Researcher: This site on RsfS, a ribosomal silencing factor from Bacteroidota, mixes aromatic and aliphatic side chains with polar groups. A nanobody has to cover the greasy parts without leaving the polar ones stranded.

The target is MNDKTRTLTDAIVRAMQDKKAARIVSLDLGSLDGSICDTFVICNADSTTQVAAIAAGVEEGTVKELGEKPWRVQGLDNALWVAMDYGDVMVHVFQTEMRDFYRLEELWADAPATEYTSEY

The starting nanobody is EVQLVESGGGVVQPGGSLRLSCAASGFSISDHVVYWYRQAAGIERELIASILLLDMTLYVDSVKGRFTISRDNSENTMYLQMNSLRAEDTGLYYCAAAELMVEEPPTYWGQGTLVTVSS

Structure prediction before any mutation:
Amino acid sequence: MNDKTRTLTDAIVRAMQDKKAARIVSLDLGSLDGSICDTFVICNADSTTQVAAIAAGVEEGTVKELGEKPWRVQGLDNALWVAMDYGDVMVHVFQTEMRDFYRLEELWADAPATEYTSEY
Amino acid sequence: EVQLVESGGGVVQPGGSLRLSCAASGFSISDHVVYWYRQAAGIERELIASILLLDMTLYVDSVKGRFTISRDNSENTMYLQMNSLRAEDTGLYYCAAAELMVEEPPTYWGQGTLVTVSS
Repeated sequence: MNDKTRTLTDAIVRAMQDKKAARIVSLDLGSLDGSICDTFVICNADSTTQVAAIAAGVEEGTVKELGEKPWRVQGLDNALWVAMDYGDVMVHVFQTEMRDFYRLEELWADAPATEYTSEY
Repeated sequence: EVQLVESGGGVVQPGGSLRLSCAASGFSISDHVVYWYRQAAGIERELIASILLLDMTLYVDSVKGRFTISRDNSENTMYLQMNSLRAEDTGLYYCAAAELMVEEPPTYWGQGTLVTVSS
């Protein structure tokens, strides 16, 4: 993970922690063929209101700390699953039940993972 | 009626290539997470590739760099391009789709298409 990606990931995680996101994990996906993204940062919350607040907090935090905005965002309308594309880093904010349903964790079971304290 | 139908399986030598297709009817694949799974004899079905939100593609390590998942929304069809095939890739290949942005999303499955990699 290069310094730019690490700095962005750290800012995202801090924003997730500030918004009390649950089960915060970063995955080091590397620069393998078939992937345009080096890192996933994943968390969940029990309500769609909190999911939306976390997503807004992530964008606000990365703007404030780094002047970085996501290139694309999908899923904010229903906030069951919000994806935020920063290029080298992809953020996933799930409503809790949705996180297990789409089986994303099975696809990266072998990727190096870092778990972060949710602080609450 | 909701249906997923796989095709393109067959017998191929190690190092060869196959392209699997999965045609959907009764729903639009653009509104779904789409998956490919495989099942070797005596083993549980394993997820191998997916197209996620923002058309982000993910693969398990065993197929990265060799397999490519894609879809053509205008043809309502998803694909799995399989290159550099190995004997370990032999199995039944299933496509699946899960509806996005609904609580309790239904998951739809195809019947499977057989891929045999043999020398």

Modeller: Structures and outcomes here are computed, not measured, with each binding change reflecting how a structure prediction rates that variant's interface. Numbering is sequential along each chain, not an antibody scheme.

Researcher: Binder L53, in CDR2, rests on target Q74, W81 and A83. Does L53T hurt binding?

Modeller: Yes, predicted binding suffers badly. The candidate has no reliable placement, so I can only infer that short, branched threonine covers this patch poorly.

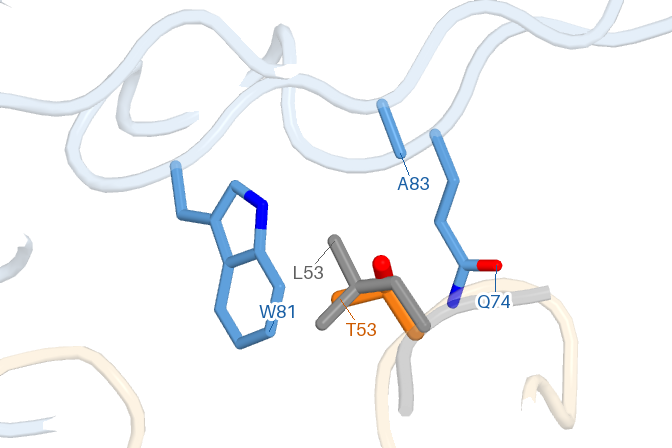
L53T beside target Q74, W81 and A83, with the old side chain gray, the new one orange and target residues blue. Only one of the repeated predictions is pictured each time, with dashes for its possible hydrogen bonds; only those that persist from model to model count as bonds in the text.

Researcher: Binder M101, in CDR3, meets target G75 and N78, with a backbone hydrogen bond to the latter. Does M101F improve binding, or is it a liability?

Modeller: It greatly improves predicted binding, and this candidate becomes the parent. Phenylalanine keeps G75 and the bond, and trades packing on N78 for Q74, while binder M56 loses target I36. A flat ring probably suits the surface around a glycine.

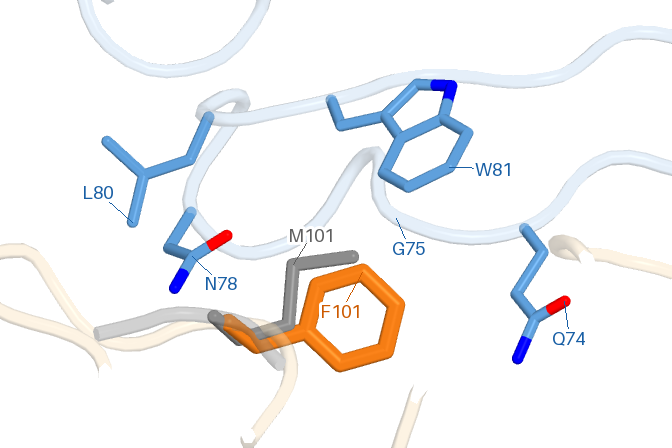
M101F among target Q74, G75 and N78.

Researcher: Binder V102, in CDR3, grazes target N78, L80 and M98. Is complex formation favoured or disfavoured by V102W?

Modeller: Strongly disfavoured in the prediction. No dependable arrangement emerges; perhaps the indole is too bulky here.

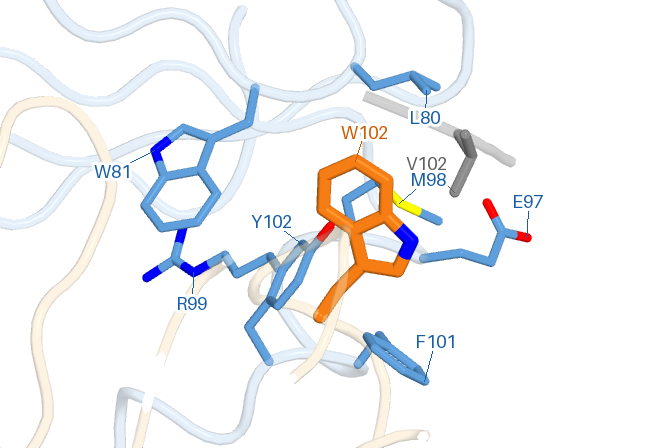
V102W laid onto the parent's pose, near target L80, W81 and M98.

Researcher: Binder L54, in CDR2, contacts target R72, Q74, A83 and M90, and its backbone hydrogen-bonds to the first two. Does the L54F variant hold on more tightly?

Modeller: Seemingly not; its modelled grip loosens sharply. The ring adds target V73 and D85, but both bonds go. Binder L52, L53 and L100 also lose target W81, Q74 and Y102 respectively, suggesting that this parent accommodates the ring at the expense of other packing.

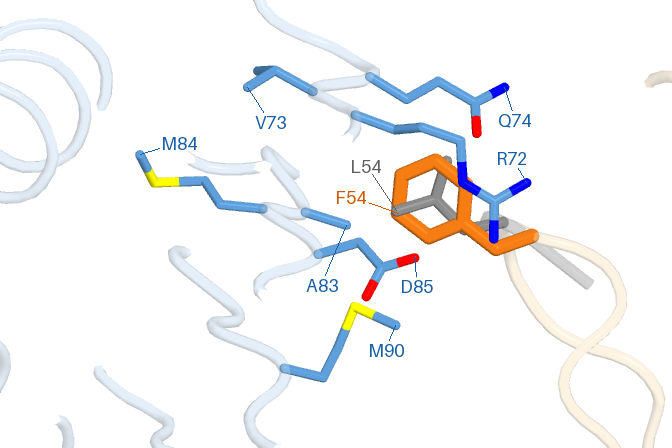
L54F against target R72, Q74, A83 and D85.

Researcher: Binder P106, in CDR3, has no consistent target contact. Does P106E give better affinity than the parent has?

Modeller: Yes, better predicted affinity, and the mutation is kept. Glutamate only brushes target F101, while the binder's own F101 gains packing against target N78. Replacing proline may let the loop settle differently.

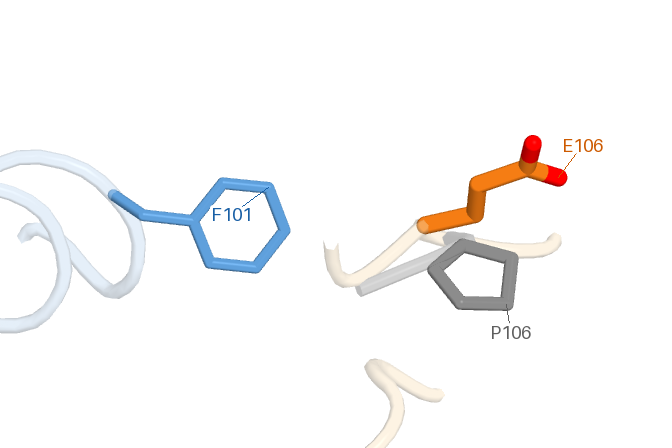
P106E near target F101.

Researcher: Binder Y59, in CDR2, skims target L107. Does Y59V confer improved recognition?

Modeller: No, predicted recognition is unaffected, so tyrosine stays. Valine makes the same faint contact, suggesting the ring contributes little.

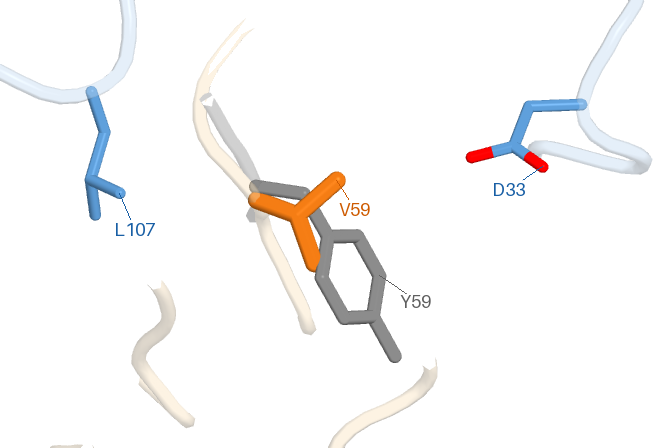
Y59V near target D33 and L107.

Researcher: Binder Y35, in CDR1, hydrogen-bonds to the backbone of target Y102. Does Y35F hurt binding?

Modeller: No, computed binding is essentially unchanged, and the parent stands. Phenylalanine loses the bond and just reaches target L104. The bond may only repay the cost of taking the hydroxyl out of water.

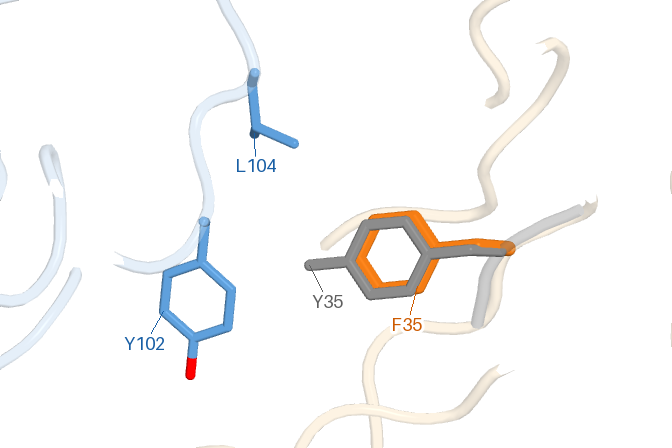
Y35F beside target Y102 and L104.

Researcher: Binder L52, in CDR2, lies against target W81 and L104. Is L52I an improvement or a liability?

Modeller: It improves predicted binding and joins the parent. Isoleucine has the same partners, so the contacts don't explain the gain. Its branching may suit the local backbone better.

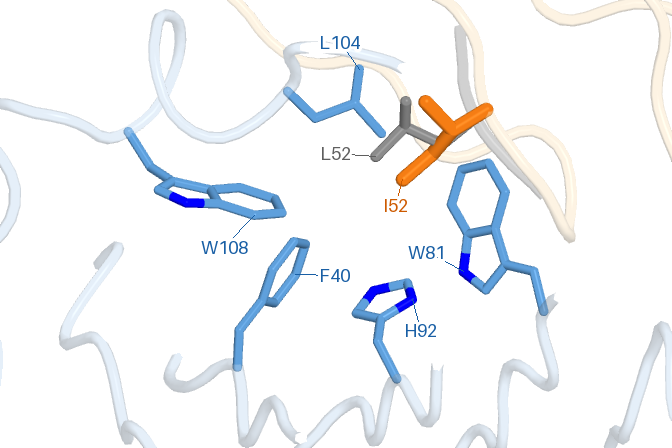
L52I among target F40, W81 and L104.

Researcher: Binder E103, in CDR3, leans on target L80. Does E103M favour or disfavour complex formation?

Modeller: Neither; modelled formation is unaffected, and glutamate stays. Methionine also meets L80, where glutamate's carbon stem may already suffice.

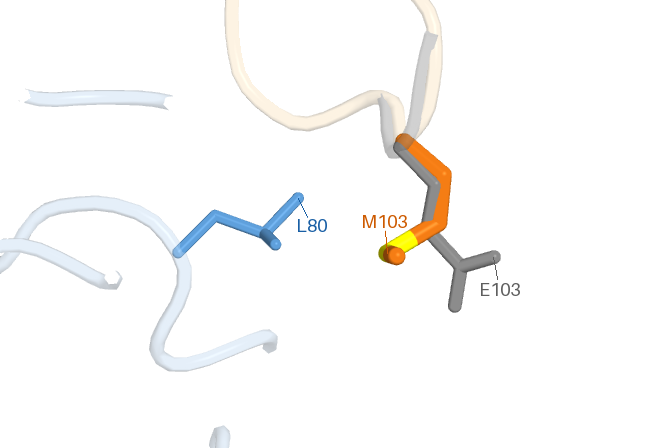
E103M beside target L80.

Researcher: Binder L53 still covers target Q74, W81 and A83. Does the L53Q variant grip more tightly?

Modeller: Seemingly not; its predicted grip stays similar, so leucine remains. Glutamine keeps those partners and hydrogen-bonds to the W81 backbone, while binder F101 loses packing on target N78. Given threonine's result, reach may matter more here than greasiness.

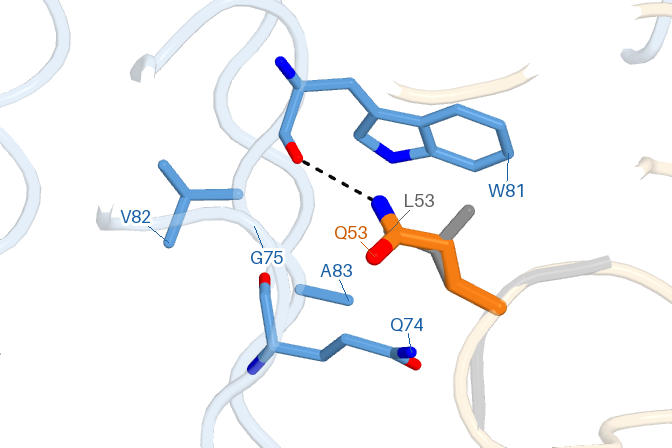
L53Q against target Q74, W81 and A83.

Researcher: Binder V102 sits at the fringe of target N78, L80 and M98. Does V102N give better affinity than the parent?

Modeller: No, expected affinity is about equal, and valine stays. Asparagine lightly touches L80 and M98, which fits the idea that size was tryptophan's problem.

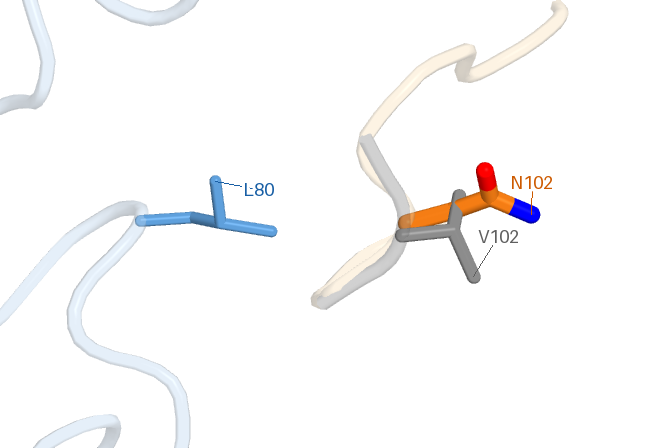
V102N near target L80.

Researcher: Binder L54 now contacts target R72, Q74 and A83, with both backbone bonds intact. Does L54H improve recognition?

Modeller: No, computed recognition is unaffected, so it isn't kept. Histidine hydrogen-bonds to R72 and the A83 backbone, retains the backbone bond to Q74, and adds target V73 and M90. Binder F101 loses packing on target N78. That loss and the cost of burying polar atoms may offset the gains.

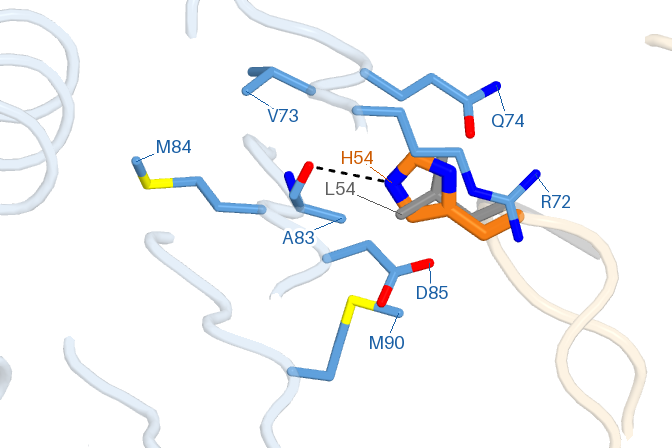
L54H among target R72, Q74, A83 and M90.

Researcher: Starting from those same leucine contacts, does L54F hurt binding in the current parent?

Modeller: No, predicted binding is essentially unchanged, and leucine stays. The ring meets the same target residues as before, again without the backbone bonds. Binder L47 gains target R103, and binder F101 loses packing on target N78. The earlier packing losses don't recur, so tolerance seems to depend on P106E, L52I or both.

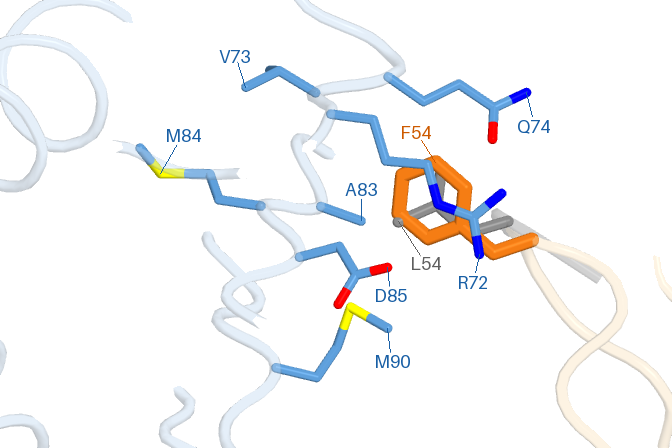
L54F beside target R72, V73, D85 and M90.

Researcher: Binder I52 nestles against target W81 and L104. Does I52W improve binding, or is it a liability?

Modeller: It's a severe predicted liability. Tryptophan adds target Y102 and L107, but binder V33 loses target W81, binder L58 loses target F40, and binder Y35 loses its hydrogen bond. The large ring probably wedges the surfaces apart.

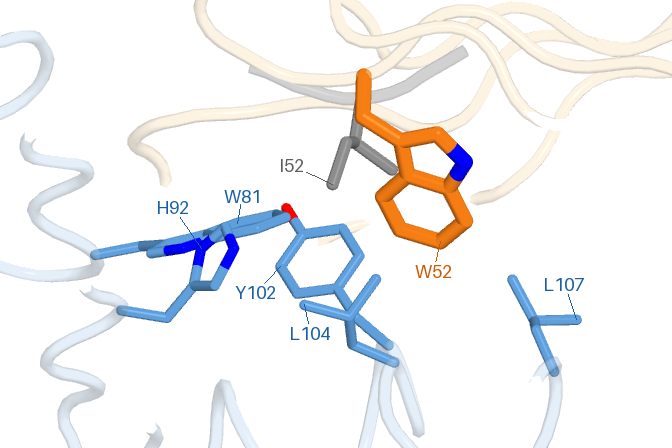
I52W among target W81, Y102, L104 and L107.

Researcher: Binder T107, in CDR3, brushes target F101. Is complex formation favoured or disfavoured by T107Q?

Modeller: Neither, according to the prediction, so threonine remains. Glutamine's contact is equally marginal, probably too peripheral to matter.

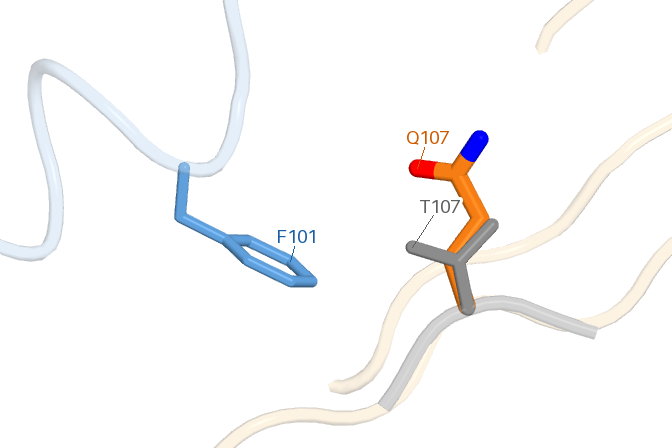
T107Q near target F101.

Researcher: Binder M56, in CDR2, touches target C37, F40 and M90. Does the M56L variant hold on more tightly?

Modeller: Seemingly not; the modelled grip is similar, and methionine stays. Leucine gives up C37 but keeps F40 and M90, which may be the more useful hydrophobic partners.

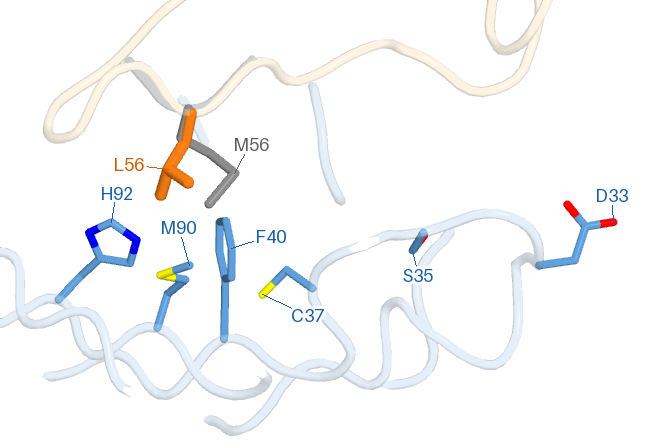
M56L beside target C37, F40 and M90.

Researcher: Binder E103 still rests on target L80. Does E103R give better affinity than the parent?

Modeller: No, predicted affinity is about equal, so the parent stands. Arginine also lies on L80. Negative, neutral and positive side chains fare alike, suggesting charge matters little here.

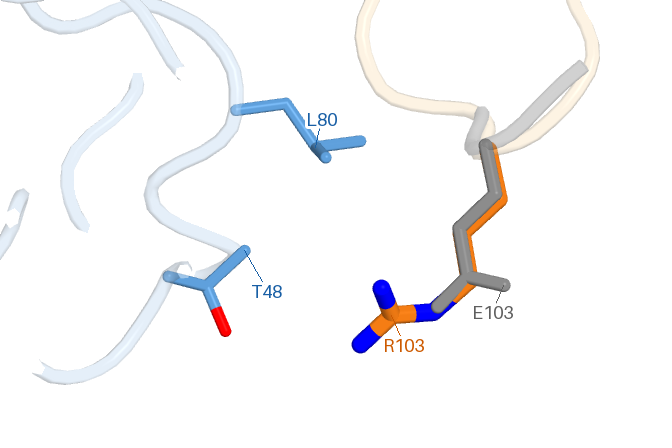
E103R near target T48 and L80.

Researcher: Binder E106 grazes target F101. Does E106V confer improved recognition?

Modeller: No, modelled recognition is unaffected, and glutamate stays. Valine grazes the same residue, so the earlier gain probably comes from removing proline rather than adding charge.

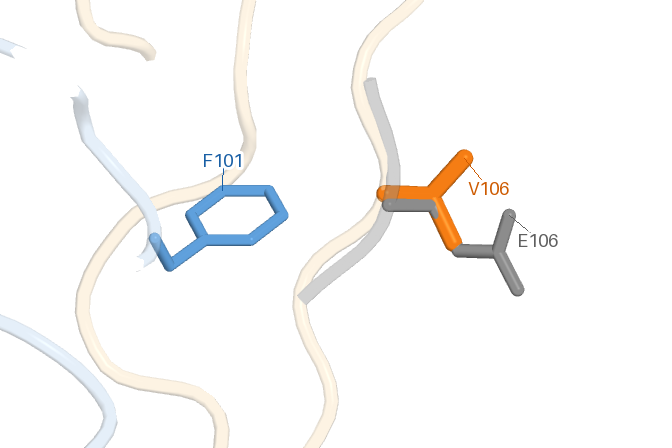
E106V near target F101.

Researcher: Binder A98, in CDR3, sits against target F101 and Y102. Does A98I hurt binding?

Modeller: Yes, it hurts predicted binding, and alanine stays. The partners are unchanged, so the contacts give no explanation, though isoleucine may crowd the two rings.

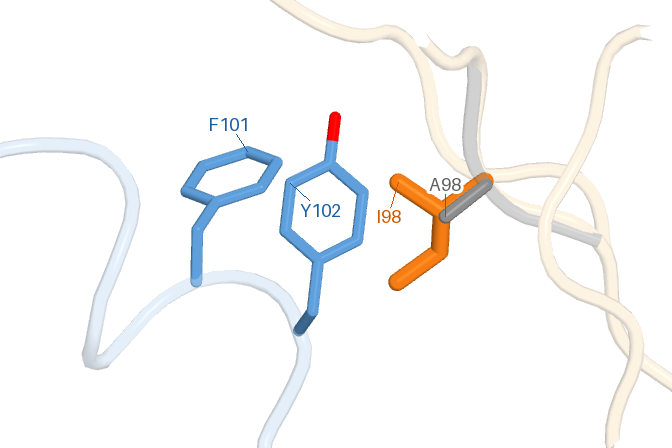
A98I against target F101 and Y102.

Researcher: Which candidate is best overall?

Modeller: The one carrying L52I, M101F and P106E. It has a confidently modelled interface and is predicted to bind far better than the start.

Its sequence is EVQLVESGGGVVQPGGSLRLSCAASGFSISDHVVYWYRQAAGIERELIASIILLDMTLYVDSVKGRFTISRDNSENTMYLQMNSLRAEDTGLYYCAAAELFVEEPETYWGQGTLVTVSS

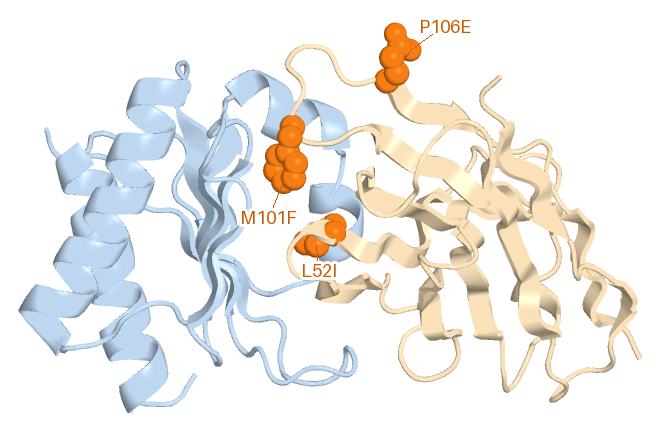
The whole final complex, with the target pale blue, the binder pale orange and the side chains from L52I, M101F and P106E as orange spheres.

Researcher: What does this target want from a binder?

Modeller: The predictions favour medium-sized side chains in CDR2. Isoleucine does best at binder position 52, against target W81 and L104. Position 53 takes leucine or glutamine to span target Q74, W81 and A83. At 54, leucine or histidine keeps hydrogen bonds to target R72 and Q74, and at 56, methionine or leucine covers target F40 and M90.

In CDR3, they favour a small alanine at 98, phenylalanine at 101 over target Q74, G75 and N78, and glutamate or valine instead of proline at 106. Binder V33 and L100 also cover target W81 and Y102, and binder L58 meets target F40, L107 and W108, though no mutation tests them. Binder positions 35, 59, 103 and 107 tolerate the substitutions tried.

The predictions argue against tryptophan at binder 52 or 102, isoleucine at 98 and threonine at 53, and phenylalanine at 54 is risky depending on the parent. They favour side chains that fit without disturbing their neighbours over those that simply touch more of the target.